User: The target is the DUF3828 domain-containing protein from Acinetobacter: MIKTIYACVLFLTILAPAHAQQLSCQQDYPKIIAPDLQRLGQDLKNNDYSFMQQKTHPSLINYVGGPENYQKLLKYAQNMFAESKLEIQKVESNPPLYSYIVDQEEICFVPKTITMKVAGKTVKAPPSFMVAIRSQHSHQWTYLDGSGLQKNPKMLFILFPNFPKNVKVPF

The starting nanobody, numbered sequentially like the target, is: DVQLVESGGGVVQPGGSLRLSCVASGYILSLLDIGWYRQAPGKEREKVAHINPFGNTYYADSAKGRFTISRDESKNTVYLQMNSLRPEDTAAYYCRAYKFTSDTVYWGQGTLVTVSS

Computed backbone of the complex, before any changes:
């Protein structure tokens, strides 16, 4: 039994296999990802962007030209949100839809729903998602907001140039 | 420095269509809040439409349902598709970009749209 398992592991490494990298998103969702998304939602209610800045995937930070520029982008978004007079009431998520391995990272799509108040009326935002990303050797997750990808789908391939084409995505 | 070059203006009959183009250079298009303003003779310049870095679009009431703003990053170009044109749409149309990293506004030189009855 142990020798057979050891030989199978060695055999896989010797074959230099397209040996499937393990997917963690389903496993990590209830313990790590869902709590992170709840905190991001609470922070938005309190006009606090510090955790979002810490938990944004590096691809977007690099795309805008670094952490200082990303902070300016978040401040720009904050001003727009303040002018809208929306009040976030609740951010909910559901278990992941799909995950893919791209360049040693797991990229996972997590459904997200936002309930808001506008002039005293409760309104649900259109269905959206979060993109959760980890290195395959870590259970530390970073995030990208899915609503931007829904509005500009080509951005997925700008941020992840090797993302597979013709696979199921929520946009 | 961001540079903006408009094109696509011209003379069109009421009910007609035009597509304006704004070619942006000197910065990443998707990181600009970019769009269109217009100025009719004797009037103040007014917002027509814009698209921000998050992909949200905004339209003046006069443009809603008739005009569509779009962005093609591969061509560094923002378009304004104008349908069902009316004489009151006659104006010089200007591309305007806001760059949040430097808090700077840039303007194009404008393109003339004339809707004649």
């Amino acid at each position: 039994m142990i020798k057979t398992i050891y030989a199978c592991v060695l055999f896989l490494t010797i074959l230099a296999p397209a040996h499937a990298q393990q997917l963690s998103c389903q496993q990590d969702y209830p313990k790590i990802i869902a709590p992170d998304l709840q905190r991001l939602g609470q922070d938005l209610k309190n006009n606090d962007y510090s955790f979002m800045q810490q938990k944004t995937h590096p691809s977007l930070i690099n795309y805008v030209g670094g952490p200082e520029n990303y902070q300016k982008l978040l401040k720009y978004a904050q001003n727009m949100f303040a002018e809208s007079k929306l009040e976030i009431q609740k951010v909910e998520s559901n278990p992941p839809l799909y995950s893919y391995i791209v360049d040693q990272e797991e990229i996972c799509f997590v459904p997200k729903t936002i309930t808001m108040k506008v002039a005293g009326k409760t309104v649900k935002a259109p269905p959206s998602f979060m993109v959760a990303i980890r290195s395959q050797h870590s259970h530390q997750w970073t995030y990208l907001d899915g609503s931007g990808l829904q509005k500009n789908p080509k951005m997925l391939f700008i941020l992840f140039p090797n993302f597979p084409k013709n696979v199921k995505v929520p946009f | 420095d961001v540079q903006l070059v408009e094109s696509g203006g011209g003379v069109v009959q009421p009910g007609g269509s035009l597509r304006l183009s704004c070619v942006a250079s000197g910065y990443i298009l998707s990181l600009l809040d970019i769009g269109w303003y217009r100025q009719a003779p004797g009037k103040e310049r007014e917002k027509v439409a814009h698209i921000n870095p998050f992909g949200n679009t905004y339209y003046a009431d006069s443009a809603k349902g008739r005009f569509t703003i779009s962005r093609d990053e591969s061509k560094n170009t923002v378009y304004l598709q104008m349908n069902s044109l009316r004489p009151e749409d006659t104006a010089a149309y200007y591309c305007r970009a806001y760059k949040f990293t430097s808090d700077t506004v840039y303007w194009g030189q404008g393109t003339l749209v004339t809707v004649s009855s």

Advisor: All structures and binding effects here are predictions, not measurements.

User: What does Y58F/Y98F/F100R do to the nanobody?

Advisor: It is predicted to impair binding greatly. Originally, binder Y58 grazes target M80, Y98 rests against target Y76, and F100 against target K72, L73 and Y76. The variant has no reliable pose. Putting charged arginine on that largely hydrophobic patch may be costly, but no swap is isolated. The starting design remains the reference for comparison.

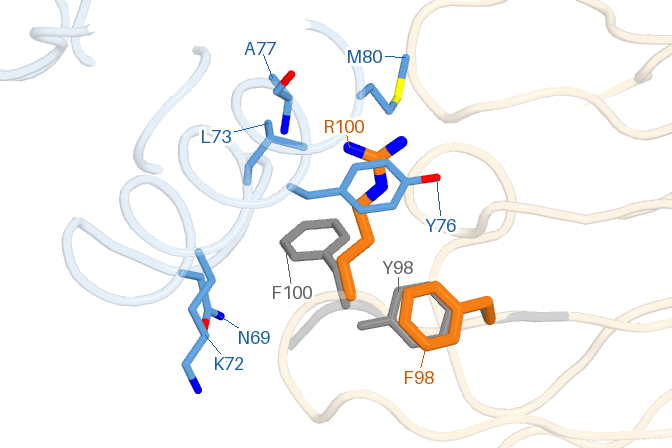
F100R and Y98F overlaid on the earlier pose near target K72, L73 and Y76, with old side chains gray, new ones orange and target residues blue. In every panel, a dashed line is a polar contact in that particular model; the text follows the consensus of the predictions, so the two can differ.

User: What about L29F/N56D/T57S?

Advisor: Predicted binding is essentially unchanged, so the reference stays. In CDR2, the hydrogen bond from N56 to target K151 becomes a salt bridge, while positions 29 and 57 make no lasting contact either way. Target M80 trades binder F54 for Y58, and binder E73 reaches target N152. An exposed salt bridge may gain little because water competes for both charges.

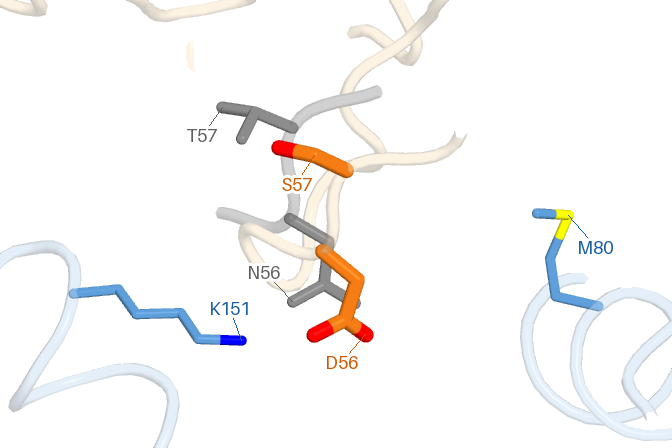
N56D and T57S with target M80 and K151.

User: And N52K/P53L/Y58R?

Advisor: These CDR2 swaps are predicted to impair binding severely and are dropped. In the reference, P53 lies against target Y76, N52 brushes Y76 and M80, and Y58 brushes M80. Long, positive side chains may suit this surface poorly, but without a dependable pose the cause is unclear.

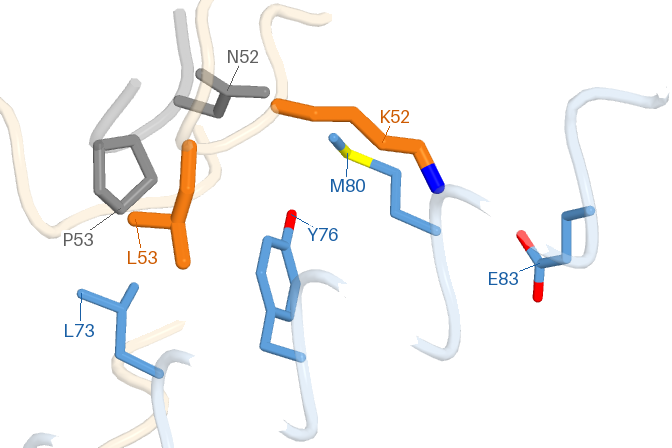
P53L and N52K beside target L73, Y76, M80 and E83.

User: How does I28D/N56D/V105I compare?

Advisor: It leaves predicted binding about level and is not adopted. In CDR1, I28's packing against target Y63 gives way to a hydrogen bond from aspartate. D56 again pairs with target K151, and position 105 has no steady contact before or after.

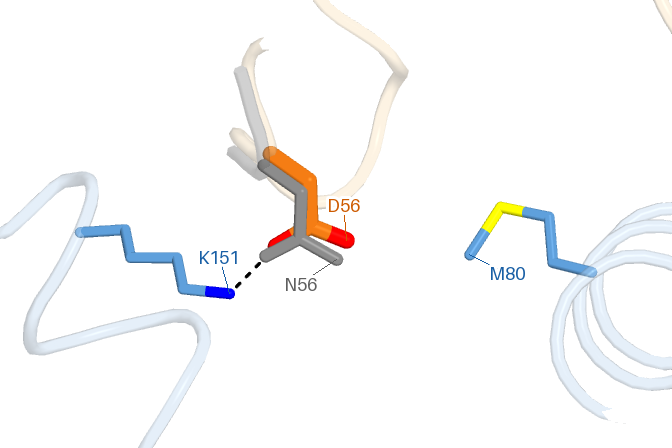
N56D alongside target M80 and K151.

User: What happens with L29F/N52D/P53I?

Advisor: This design is predicted to improve binding and becomes the reference, with all three swaps. I53 keeps proline's packing against target Y76 and adds a backbone hydrogen bond to it. Unlike proline, isoleucine has a backbone NH to donate, which could explain the gain, though the swaps share the credit. Position 52 still only skims target Y76 and M80, position 29 has no steady contact, and binder E73 now meets target N152.

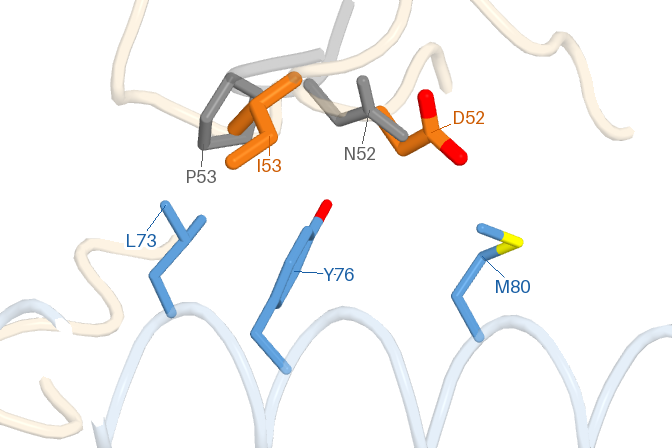
P53I and N52D near target L73, Y76 and M80.

User: From there, what does D33E/F54D/Y58F do?

Advisor: It is predicted to impair binding sharply, leaving no credible pose and the reference unchanged. Binder D33 normally hydrogen-bonds to target Y76, F54 covers target L73, Y76, A77 and M80, and Y58 lightly touches target M80 and S84. Replacing a broad hydrophobic ring with a charge is a plausible culprit, but the other swaps may contribute.

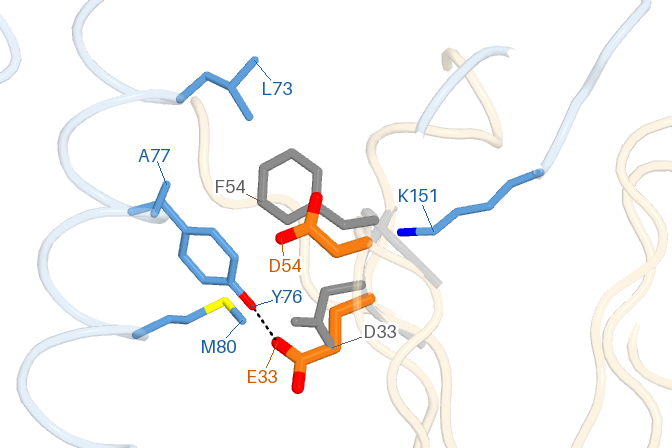
F54D and D33E with target L73, Y76, A77, M80 and K151.

User: And D33W alone?

Advisor: The swap is predicted to impair binding heavily and is set aside. D33 in CDR1 both touches and hydrogen-bonds to target Y76, whereas W33 yields no trustworthy pose. The site probably suits a small polar group better than a bulky ring.

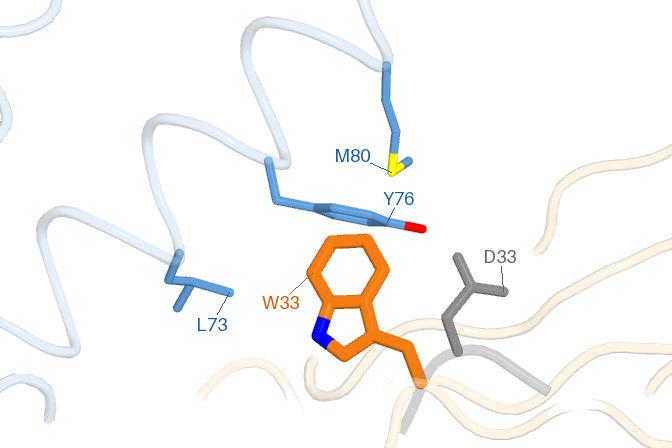
D33W beside target L73, Y76 and M80.

User: What about I28D/I53P/N56D?

Advisor: This combination is predicted to impair binding, so the reference holds. D28 hydrogen-bonds to target Y63 and D56 pairs with target K151, but proline loses the backbone bond to target Y76. Binder F54 and F100 also leave Y76, and Y58 replaces F54 on target M80. Both aspartates appeared in an earlier neutral design, which points to proline without proving it responsible.

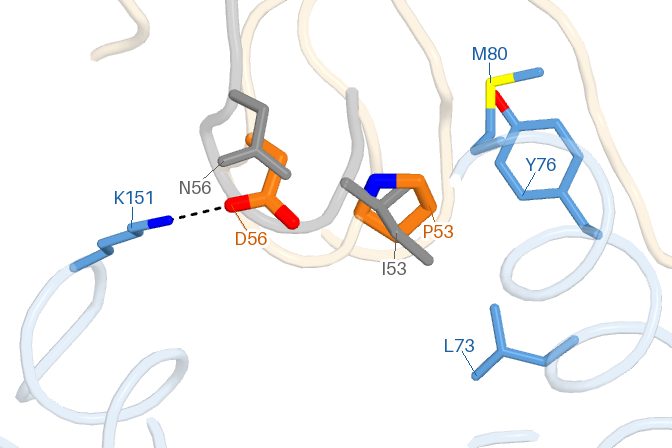
I53P and N56D near target L73, Y76, M80 and K151.

User: How does I53W fare?

Advisor: It is predicted to impair binding drastically and is not kept. Isoleucine's packing and backbone bond with target Y76 give way to an uncertain pose. Tryptophan also has a backbone NH, so its bulk is the likelier problem.

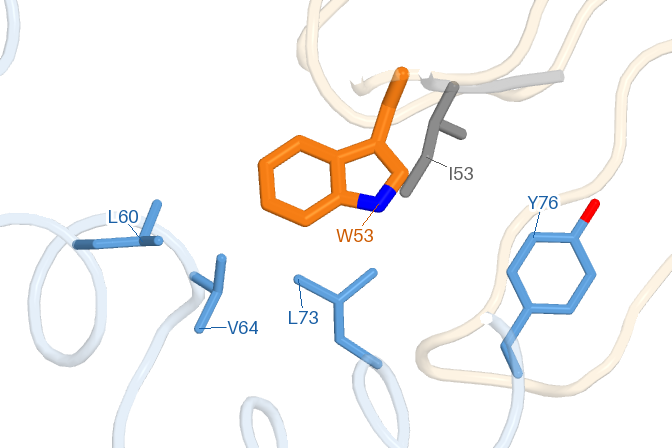
I53W with target L60, V64, L73 and Y76.

User: And F54V/Y98R/F100Y?

Advisor: Together they are predicted to impair binding greatly, and none is retained. All three original rings, F54 in CDR2 and Y98 and F100 in CDR3, press on target Y76, with both phenylalanines also on target L73. Shrinking one, charging another and adding a hydroxyl to the third may disrupt this cluster, though no reliable pose emerges to show how.

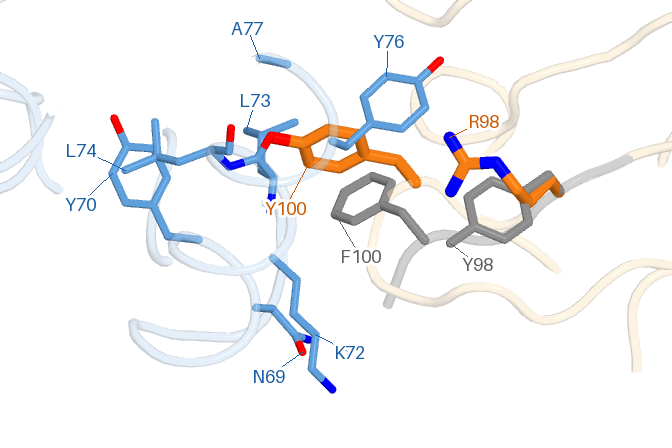
F100Y and Y98R overlaid on the earlier pose around target K72, L73 and Y76.

User: What does T101G do?

Advisor: This CDR3 swap is predicted to impair binding severely, so threonine stays. T101 rests on target N69, and its backbone hydrogen-bonds to target K72. Glycine gives no convincing pose, perhaps because it both removes the side chain and loosens the loop.

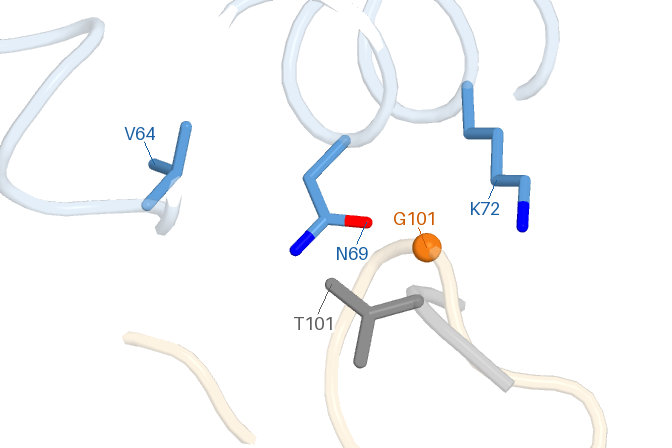
T101G near target V64, N69 and K72.

User: What about F100Y by itself?

Advisor: The swap is predicted to impair binding, and phenylalanine remains. Tyrosine still contacts target K72, L73 and Y76, although binder F54 loses target M80. The contacts do not clearly explain the decline; the extra hydroxyl may be awkward to accommodate.

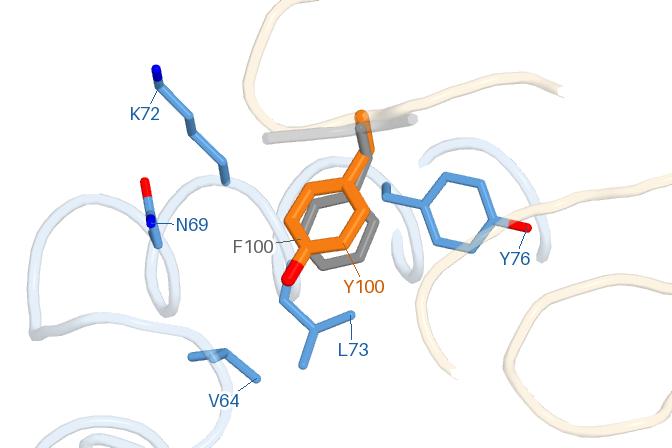
F100Y with target K72, L73 and Y76.

User: And L31I?

Advisor: It is predicted to impair binding substantially and is discarded. L31 in CDR1 lies against target Y63 and V64, but isoleucine keeps only V64, and binder F100 loses target Y76. The two residues are isomers, so shape appears to matter: isoleucine branches closer to the backbone.

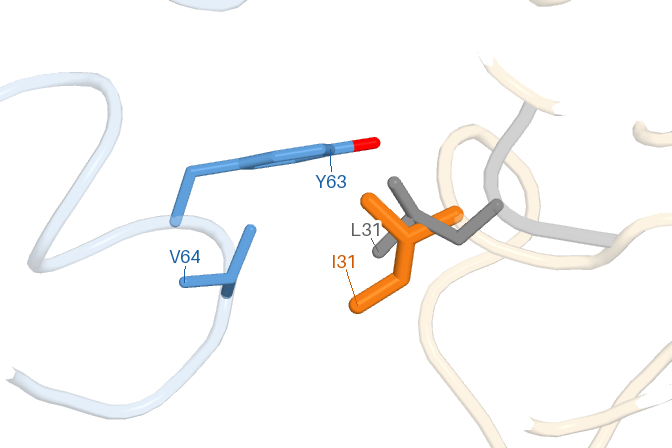
L31I beside target Y63 and V64.

User: How does I53F compare?

Advisor: Phenylalanine is predicted to impair binding greatly, so I53 stays. F53 meets target L73 instead of Y76 and loses the backbone bond, while binder F100 leaves Y76 and picks up target V64. As with tryptophan, an aromatic ring seems too large to preserve the arrangement.

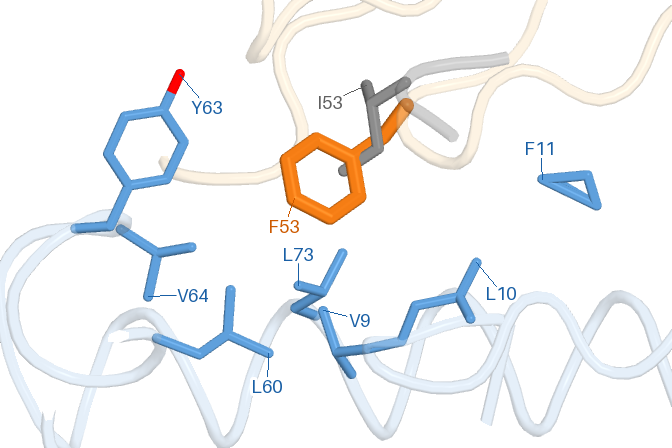
I53F, with the old binder overlaid on the new pose, near target L60, Y63, V64 and L73.

User: What does I28D do alone?

Advisor: It is predicted to improve binding and joins the reference. Packing against target Y63 becomes a hydrogen bond, a natural pairing for a carboxylate and a tyrosine hydroxyl. Elsewhere, binder K47 forms a salt bridge with target E83, and binder H50 hydrogen-bonds to E83 and touches target M80. Binder L31 loses target V64, and F54 loses M80. The gain may reflect this wider adjustment, and the earlier designs containing I28D suggest that it depends on context.

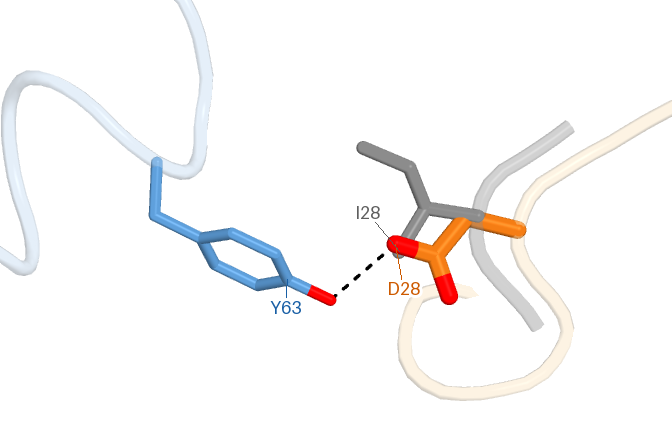
I28D beside target Y63.

User: And L31R?

Advisor: Arginine is predicted to impair binding sharply, and the reference stands. It replaces leucine's packing on target Y63 with a hydrogen bond to that residue's backbone. Binder D28 loses its bond to Y63, and binder E73 loses target N152. The polar contact apparently cannot replace the hydrophobic fit.

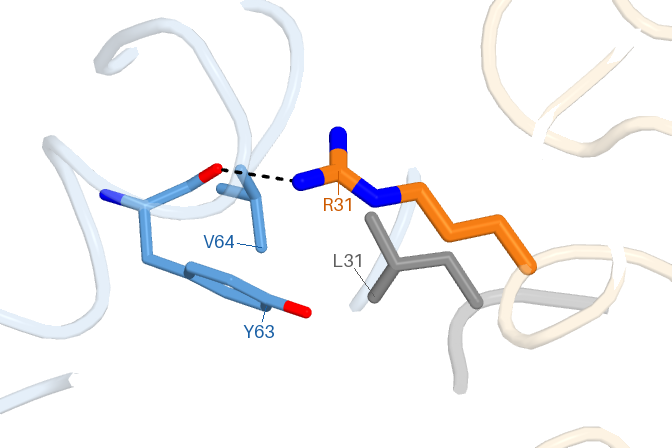
L31R with target Y63 and V64.

User: What about L31T?

Advisor: This swap is predicted to impair binding heavily, so leucine stays. Threonine, shorter and more polar, scarcely reaches target Y63. All three replacements give up packing on that ring, suggesting it is leucine's main contribution.

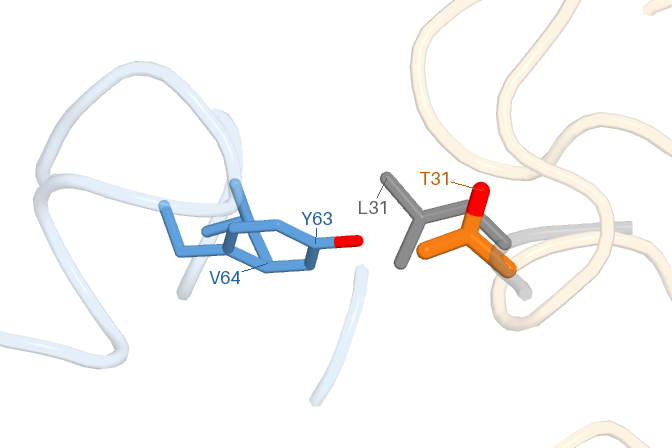
L31T near target Y63 and V64.

User: Which design is best overall, and what does this target want?

Advisor: The best carries I28D/L29F/N52D/P53I. It has a confidently modelled interface and is predicted to improve binding greatly over the start: DVQLVESGGGVVQPGGSLRLSCVASGYDFSLLDIGWYRQAPGKEREKVAHIDIFGNTYYADSAKGRFTISRDESKNTVYLQMNSLRPEDTAAYYCRAYKFTSDTVYWGQGTLVTVSS

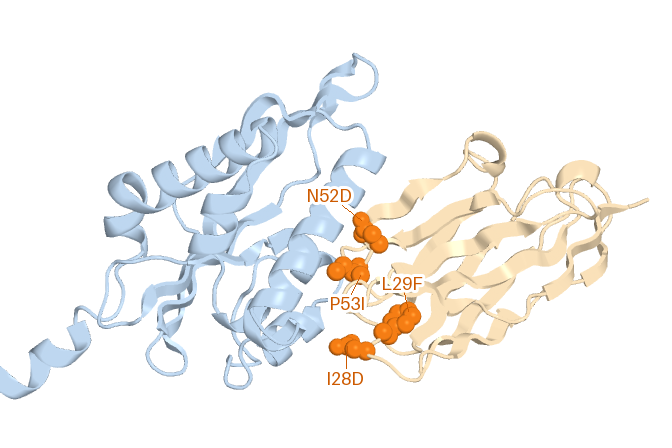
The final complex, with the target pale blue, the binder pale orange and side chains that differ from the start as orange spheres.

The predictions favor hydrophobic cover for the helical surface around target L73 and Y76, supplied by binder I53, F54, Y98 and F100. Position 53 does best with a medium aliphatic side chain and a backbone free to hydrogen-bond, and position 100 with phenylalanine. Support for F54 and Y98 is less direct, since they change only in combinations.

At target Y63, the predictions favor leucine at binder position 31, with D28 and S30 providing hydrogen bonds. They also favor small, polar D33 at target Y76, and T101 at target N69 and K72. Binder K47, H50 and Y58 extend the modelled interface to target E83, while a salt bridge from position 56 to target K151 shows no clear benefit.

The changes they disfavor are bulky rings at binder positions 33 and 53, isoleucine, threonine or arginine at 31, tyrosine at 100, glycine at 101 and, more tentatively, charges in place of the central aromatic rings.